# Designing a minibinder against a peroxiredoxin

A lone phenylalanine sits among the many acidic side chains of a helical patch on this target, a thioredoxin-dependent peroxiredoxin from Acidimicrobiia. The binder is a 93-residue miniprotein. All structures and binding outcomes here come from computation, and none has been measured.

Target sequence: MLDVGERAPDFTLLDQQGKNQSLGDQLTLLYWYPKADTPGCVAQAQGLRDHIEVFDGFGCRVLGASFDPVEDLRAFADKYDLGFPLLSDLDRKVGVAYGVAGEDGTAAYANRIAYLISPQRQILATYVVDNPEMFAERVLDDLEEGLVDG

Starting binder: SEEEDKEFLRETLKGLESIDPEKPENYKEYAELLRKAMRFFRRNPKYREKISPLSLPIRAWIALGKKPPPLDSSEKLQKFRKDLIKVLREVLQ

Predicted starting complex, target first:
């Protein structure tokens, strides 16, 4: 798991529409989840969907990532009307670089870990997510307090 | 302590009652008062359900620094204001 102040690893991954997505020059919430269309992952995505305009108001881009194939992410996004990019890390290489593939990088499913990433590619905050349905509000609490606008 | 937090919330409520949210020049100050109100519910989670129906427009105003689109008429804004003041008064009783 990466620490606050570390540089966020670069990546290019396909989203659910088959479009390449990379870190840009915008404040970004990158969250990892184990598997599309499972109860915790649905709850987390729905919370983010419901608050997406608030994230936009803070200038915060939302990206989800998992080891699922693009086709599964497309089905997941369509089923729950998810309008933010879901990234397919099919070979798990980006998840290993972000430290979300278990302690030795061998986990078959990504850990439920998230990063708030500055426009300069620094990790501003880390989240070990034990309550996925409240995750969106947990991040927004930090943004509202100004703890991560550094 | 909860009692110290309620003291700050009383000050916040006075501001919300006195500032006209219809005036664009007040939008930033109103957003700051909303941020202070949300801080109370963050620090005192037992009251969170009381504010929950209002939390989305509150968070949107804080994030935008201005009246958010769901409150795009005087009628909607005044209902929001009335409901917010009612919740805060109930918490402080």
């Amino acid at each position: 798991m990466l620490d606050v102040g570390e540089r966020a690893p670069d990546f290019t991954l396909l989203d659910q529409q088959g479009k390449n997505q990379s870190l840009g020059d915008q404040l970004t919430l990158l969250y990892w989840y184990p598997k599309a269309d499972t109860p915790g992952c649905v709850a987390q995505a729905q919370g983010l969907r419901d608050h997406i305009e608030v994230f936009d108001g803070f200038g915060c881009r939302v990206l989800g990532a998992s080891f699922d194939p693009v086709e599964d992410l497309r089905a997941f996004a369509d089923k729950y009307d998810l309008g933010f990019p879901l990234l397919s890390d099919l070979d798990r290489k980006v998840g290993v670089a972000y430290g979300v593939a278990g302690e030795d990088g061998t986990a078959a499913y990504a850990n439920r870990i998230a990063y708030l990433i500055s426009p300069q590619r620094q990790i501003l905050a880390t989240y070990v997510v034990d309550n996925p349905e409240m995750f969106a509000e947990r991040v927004l609490d930090d943004l509202e307090e100004g703890l991560v606008d550094g | 302590s909860e009692e110290e937090d309620k003291e700050f919330l009383r000050e916040t409520l006075k501001g919300l009652e006195s500032i006209d949210p219809e005036k664009p020049e007040n939008y930033k100050e109103y957003a700051e008062l909303l941020r202070k109100a949300m801080r109370f519910f963050r620090r005192n989670p037992k009251y969170r359900e009381k504010i929950s129906p209002l939390s989305l427009p509150i968070r949107a105003w804080i994030a935008l620094g201005k009246k958010p689109p769901p409150l795009d008429s005087s009628e909607k804004l005044q209902k929001f204001r009335k409901d917010l003041i009612k919740v805060l008064r109930e918490v402080l009783q």

That phenylalanine is the target's Phe58, which lies near Val54 and Gly57 and alongside an acidic stretch formed by Glu137, Asp141, Glu144 and Glu145. Each candidate mutates the reference, meaning the best design so far, and is compared with it. Mutations always refer to the binder.

## 1. F8E

Phe8, in binder helix 1, has no lasting contact with the target. What does glutamate do here?

Prediction: Binding is essentially unchanged, and the starting design remains the reference. Glu8 makes no steady contact either, so the position probably lies outside the interface.

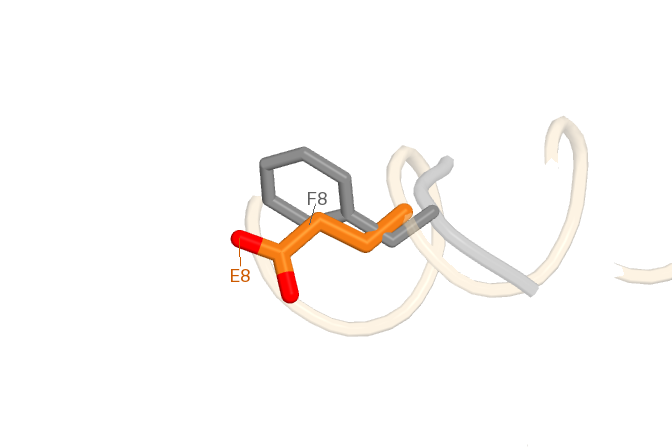
F8E, with the old side chain gray and the new one orange; target residues, blue in these close-ups, are too distant to appear. Dashes in these pictures mark polar contacts in a single prediction; the text follows the consensus of the predictions, so the two can differ.

## 2. R35E

Arg35, in helix 2, only grazes the target's Glu144 and Glu145. Does reversing its charge matter?

Prediction: The candidate underperforms badly in silico, with no reliable binding pose. A carboxylate near these glutamates probably repels them, so even a peripheral charge can count.

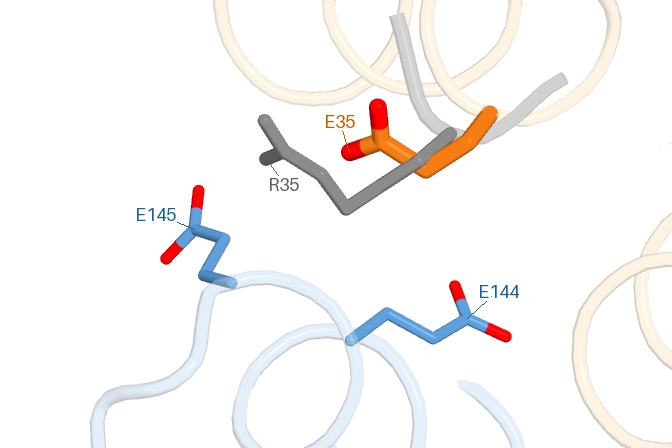
R35E beside the target's Glu144 and Glu145.

## 3. R42K+L56K

Arg42, in helix 2, forms salt bridges with the target's Asp141, Glu144 and Glu145. Leu56, in helix 3, rests against the target's His51. How does lysine fare at both positions?

Prediction: The pair is predicted to be highly damaging, and the binder cannot be placed with confidence. Lysine keeps the charge at 42 but lacks arginine's broad hydrogen-bonding head, while at 56 it replaces a nonpolar contact. Either could be responsible.

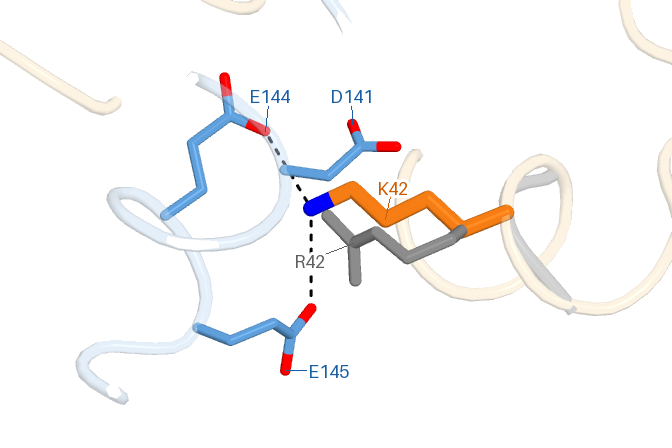
R42K with the target's Asp141, Glu144 and Glu145.

## 4. R59Y+A63I

In helix 3, Arg59 lies against the target's Val54 and Leu140 and pairs with Glu137, Asp141 and Glu144. Ala63 meets the target's Val54, Gly57 and Phe58. What follows from tyrosine and isoleucine?

Prediction: A large predicted loss follows, with no dependable pose. Tyrosine gives up the charge and isoleucine may crowd a close contact, but their effects cannot be separated.

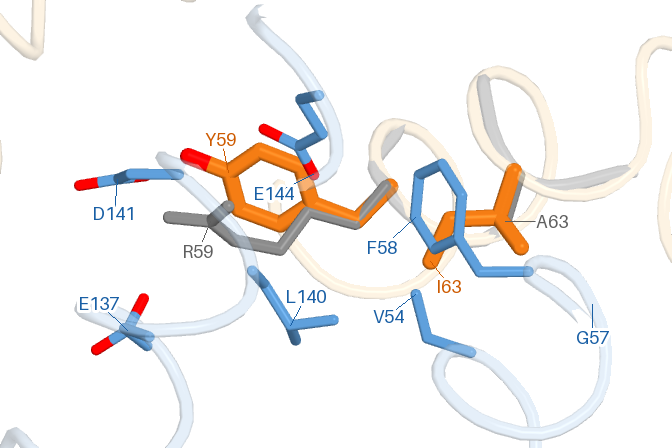
R59Y+A63I laid onto the reference pose, with target residues including Val54, Phe58, Glu137 and Asp141.

## 5. R42Q+A60Y

Arg42 bridges the target's acids, while Ala60, in helix 3, just brushes the target's Val54. How do glutamine and tyrosine compare?

Prediction: This candidate is predicted to bind worse. Gln42 touches the target's Asp141 without any salt bridge. Tyr60 contacts the target's Glu53 and Val54 and hydrogen-bonds to Glu53, and binder Arg39 picks up the target's Glu145. The lost charge may outweigh these additions, though neither mutation is tested alone.

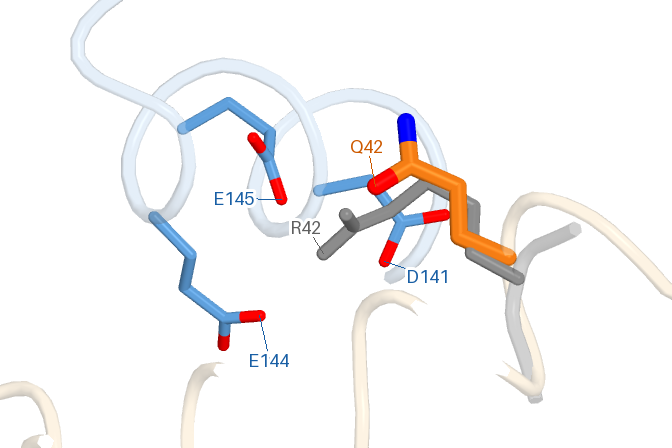
R42Q with the target's Asp141, Glu144 and Glu145.

## 6. I62W

Ile62, in helix 3, leans on the target's Glu144. What happens with tryptophan?

Prediction: Predicted binding is sharply reduced, and no convincing pose emerges. The large, rigid indole probably does not fit where the compact isoleucine sits.

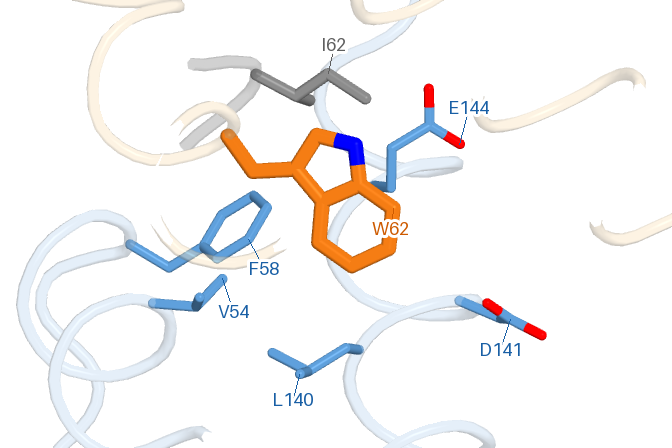
I62W among the target's Val54, Phe58, Leu140, Asp141 and Glu144.

## 7. R59N+I62M

Arg59 and Ile62 both contact the target's Glu144, and Arg59 also pairs with Glu137 and Asp141. How do asparagine and methionine perform?

Prediction: They underperform severely in silico, leaving the pose uncertain. Short, neutral asparagine cannot make arginine's salt bridges, which could be explanation enough. Methionine's own effect is unresolved.

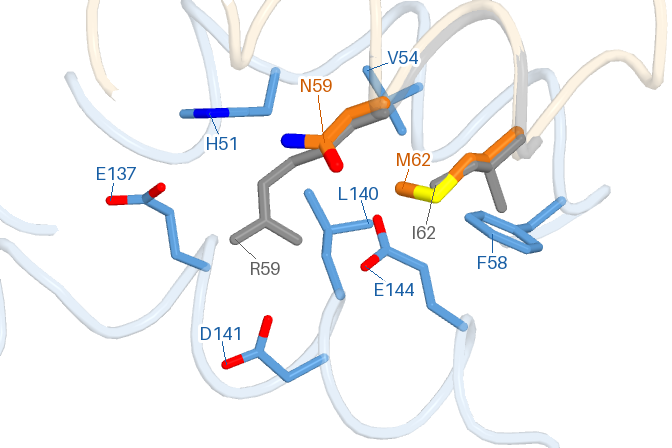
R59N+I62M laid onto the reference pose, with target residues including Phe58, Glu137, Asp141 and Glu144.

## 8. S18K+M38H

Neither Ser18, in helix 1, nor Met38, in helix 2, holds a steady contact with the target. What do lysine and histidine change?

Prediction: The candidate outperforms the reference in silico and replaces it, carrying both mutations forward. Lys18 stays clear of the target, while His38 hydrogen-bonds to the target's Glu144. Binder Arg39 gains a salt bridge to Glu145, and binder Ile62 reaches Phe58. Meanwhile, Arg42 loses its bridge to the target's Asp141, and Arg59 its packing against Glu144. The histidine's bond is a plausible contributor, but this pair alone cannot assign credit.

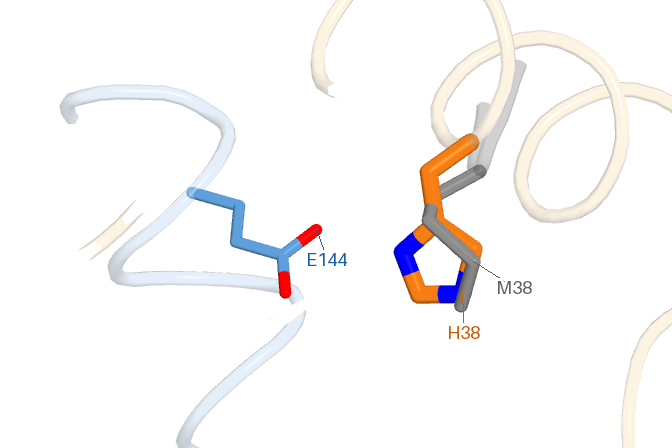
M38H beside the target's Glu144.

## 9. S55K

Ser55, in helix 3, makes only glancing contact with the target's Glu137. What is the effect of lysine?

Prediction: Lysine is predicted to bind much worse. It does pair with Glu137, and binder Arg42 and Pro69 find new contacts. However, binder Arg39 and Arg48 lose salt bridges to the target's Glu145 and Asp141, and Arg59 leaves Leu140. The new ion pair seems to come at the cost of shifting the wider interface.

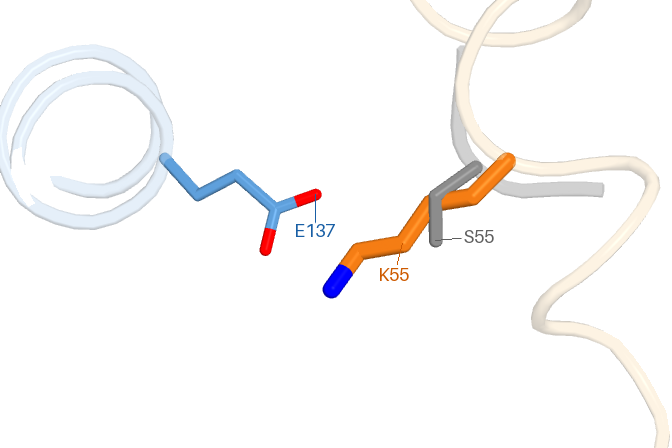
S55K beside the target's Glu137.

## 10. R39H+R42L

In helix 2, Arg39 pairs with the target's Glu145, and Arg42 with both Glu144 and Glu145. How do histidine and leucine fare?

Prediction: The result is a steep predicted loss. His39 has no steady contact, and Leu42 touches the target's Asp141 and Glu145 without pairing with them. Binder Ile62 also comes away from Phe58 and Glu144. Removing positive charge opposite these acids is the likely cause, though each mutation's share is unknown.

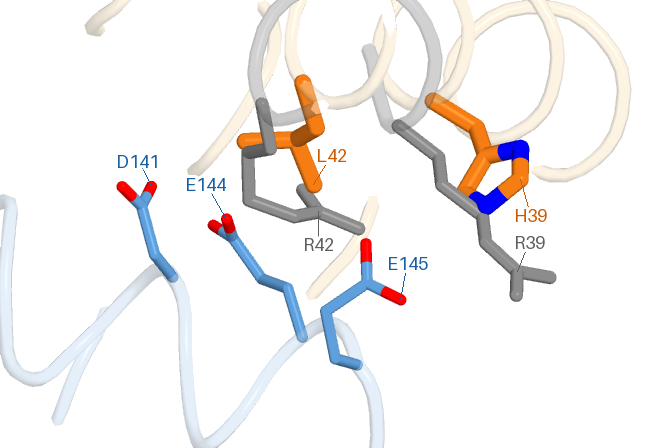
R39H+R42L with the target's Asp141, Glu144 and Glu145.

## 11. R48M+I62R

In the reference, Arg48 of helix 3 forms a salt bridge with the target's Asp141, and Ile62 sits against the target's Phe58 and Glu144. What if 48 becomes methionine and 62 arginine?

Prediction: Predicted binding falls heavily, and no trustworthy pose is found. Methionine removes an ion pair, and arginine puts a long, charged side chain into a partly nonpolar spot. Both are plausible causes.

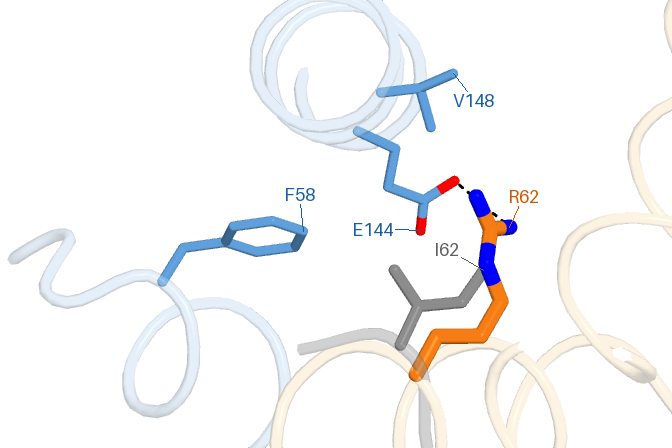
I62R with the target's Phe58, Glu144 and Val148.

## 12. R42Y

Arg42 lies against the target's Asp141 and Glu145 and pairs with Glu144 and Glu145. What does tyrosine do in its place?

Prediction: Tyrosine is predicted to be very damaging. It keeps the packing but not the salt bridges, while binder His38 loses its bond to the target's Glu144 and Ile62 leaves Phe58. This single mutation suggests that filling the space is insufficient without arginine's charged head.

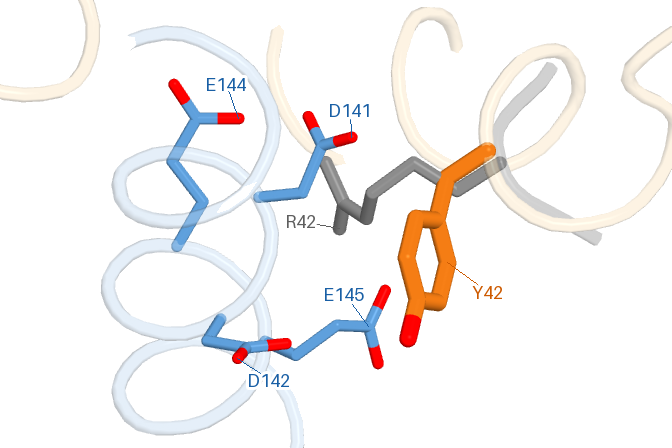
R42Y with the target's Asp141, Asp142, Glu144 and Glu145.

## 13. A63L

Ala63 nestles against the target's Val54, Gly57 and Phe58. How does leucine compare?

Prediction: The candidate is predicted to bind far worse. Leu63 keeps Gly57 and Phe58 but loses Val54. Binder Ser52 and Ser55 gain hydrogen bonds to the target's Glu137 and His51, while Arg39 and Arg42 lose bridges to Glu145 and Glu144. The extra bulk probably displaces the binder, which would also fit the isoleucine in candidate 4.

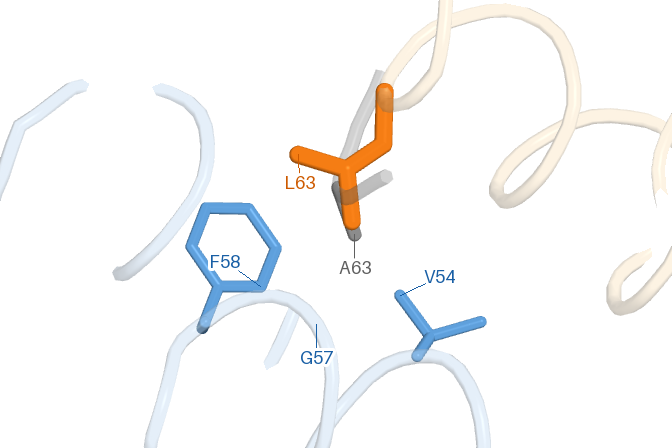
A63L against the target's Val54, Gly57 and Phe58.

## 14. R42S+R48Q

Arg42 pairs with the target's Glu144 and Glu145, and Arg48 with its Asp141. What happens with serine and glutamine?

Prediction: Predicted binding is greatly reduced. Neither new residue keeps a steady contact. Binder Arg59 loses its bridge to the target's Glu137 and Ile62 loses its packing, although binder Leu64 settles on Gly57. Neutral polar groups seem a poor substitute for charge here, but Arg48's separate contribution remains unknown.

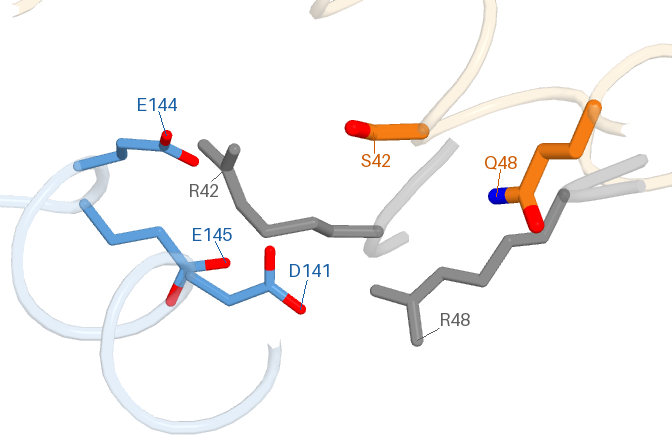
R42S+R48Q with the target's Asp141, Glu144 and Glu145.

## 15. A60L

Ala60 has only a light contact with the target's Val54. What is the effect of leucine?

Prediction: Leucine is predicted to be advantageous, and this candidate becomes the reference. Leu60 packs against the target's Glu53 and Val54, while binder Leu56 lets go of His51. The larger nonpolar side chain probably covers surface that alanine leaves open. Tyrosine reaches the same residues in candidate 5, where the accompanying R42Q may mask any benefit.

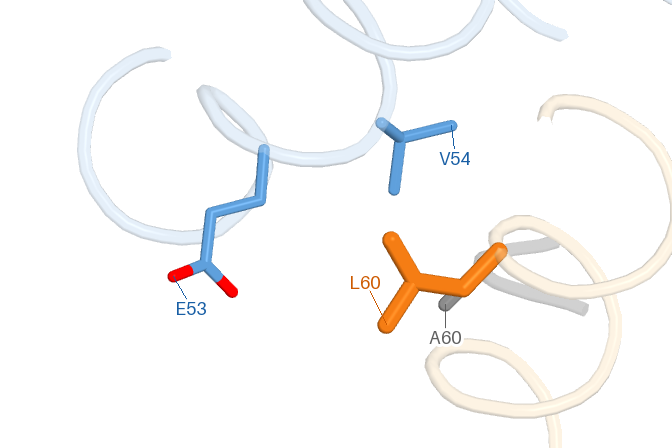
A60L with the target's Glu53 and Val54.

## 16. H38M

His38 hydrogen-bonds to the target's Glu144. What happens when the original methionine returns, with Lys18 and Leu60 still present?

Prediction: The candidate underperforms by a wide margin in silico and has no well-defined pose. Methionine cannot donate that hydrogen bond. This isolates His38 as important in the current reference and suggests that it contributes to the predicted gain in candidate 8.

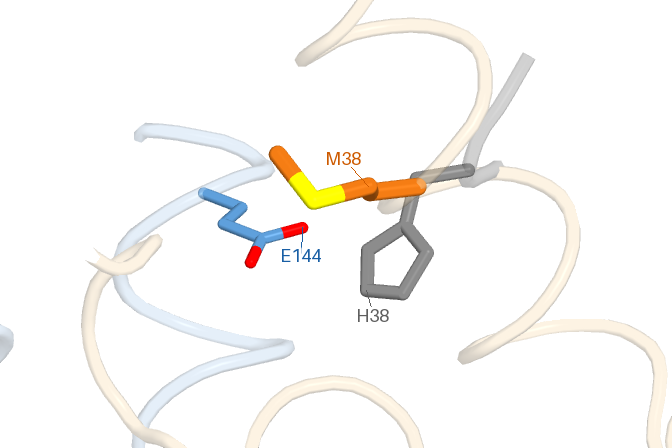
H38M laid onto the reference pose, beside the target's Glu144.

## 17. R59Q

Arg59 packs against the target's Val54, Glu137 and Leu140 and pairs with Glu137, Asp141 and Glu144. How does glutamine perform?

Prediction: A major predicted loss results. Gln59 still touches Val54 and hydrogen-bonds to Glu144, but the salt bridges and remaining packing disappear. Arginine's reach and charge both appear to matter, consistent with the tyrosine and asparagine candidates.

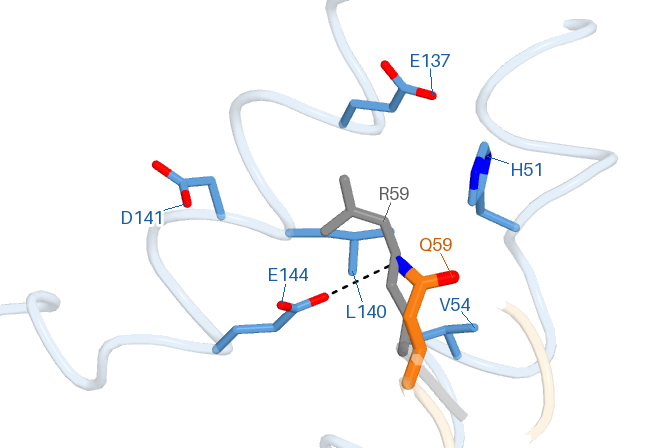
R59Q with the target's His51, Val54, Glu137, Leu140, Asp141 and Glu144.

## 18. L64Y

Leu64, in helix 3, skims the target's Gly57. What does tyrosine change?

Prediction: Predicted binding is improved, and the mutation is kept. Tyr64 packs against Gly57 and hydrogen-bonds to the target's backbone at Glu53 and Gly57. Glycine has no side chain, which probably lets the ring lie close to the helix, while the hydroxyl offers bonding that leucine cannot.

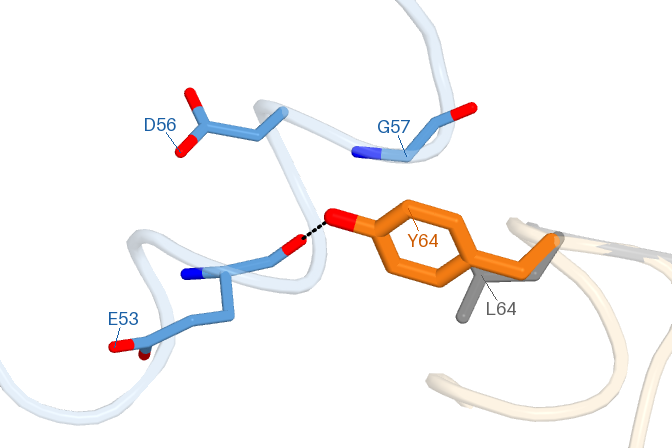
L64Y with the target's Glu53, Asp56 and Gly57.

## The final design

The best design overall is candidate 18, carrying S18K+M38H+A60L+L64Y. It is predicted to bind far better than the starting design, and its interface is modelled with confidence.

Final binder: SEEEDKEFLRETLKGLEKIDPEKPENYKEYAELLRKAHRFFRRNPKYREKISPLSLPIRLWIAYGKKPPPLDSSEKLQKFRKDLIKVLREVLQ

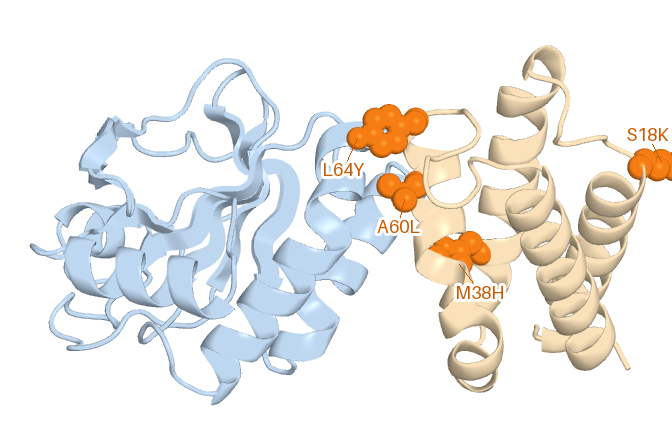
The final complex, with the target pale blue, the binder pale orange and the side chains that differ from the start as orange spheres.

## What this target wants

The predictions favor arginines facing the target's acidic stretch. In the final design, binder Arg59 spans Glu137, Asp141 and Glu144, and Arg42 pairs with Glu145. Single replacements at either position bring large predicted losses. Binder Arg39 and Arg48 add bridges to Glu145 and Asp141, though neither is tested alone. At binder position 38, histidine is favored as a hydrogen-bond partner for the target's Glu144.

Around the target's Glu53, Val54, Gly57 and Phe58, the predictions favor carefully sized side chains. Binder position 63 suits a small alanine and 62 a compact isoleucine. There is room for leucine at 60, and for a tyrosine at 64 that can bond to the target's backbone.

The predictions argue against an acid at binder position 35, neutral replacements for the interface arginines, and extra bulk at 62 or 63. Added positive charge is no guarantee either: lysine at 55 makes a new salt bridge, yet established contacts give way and predicted binding drops sharply.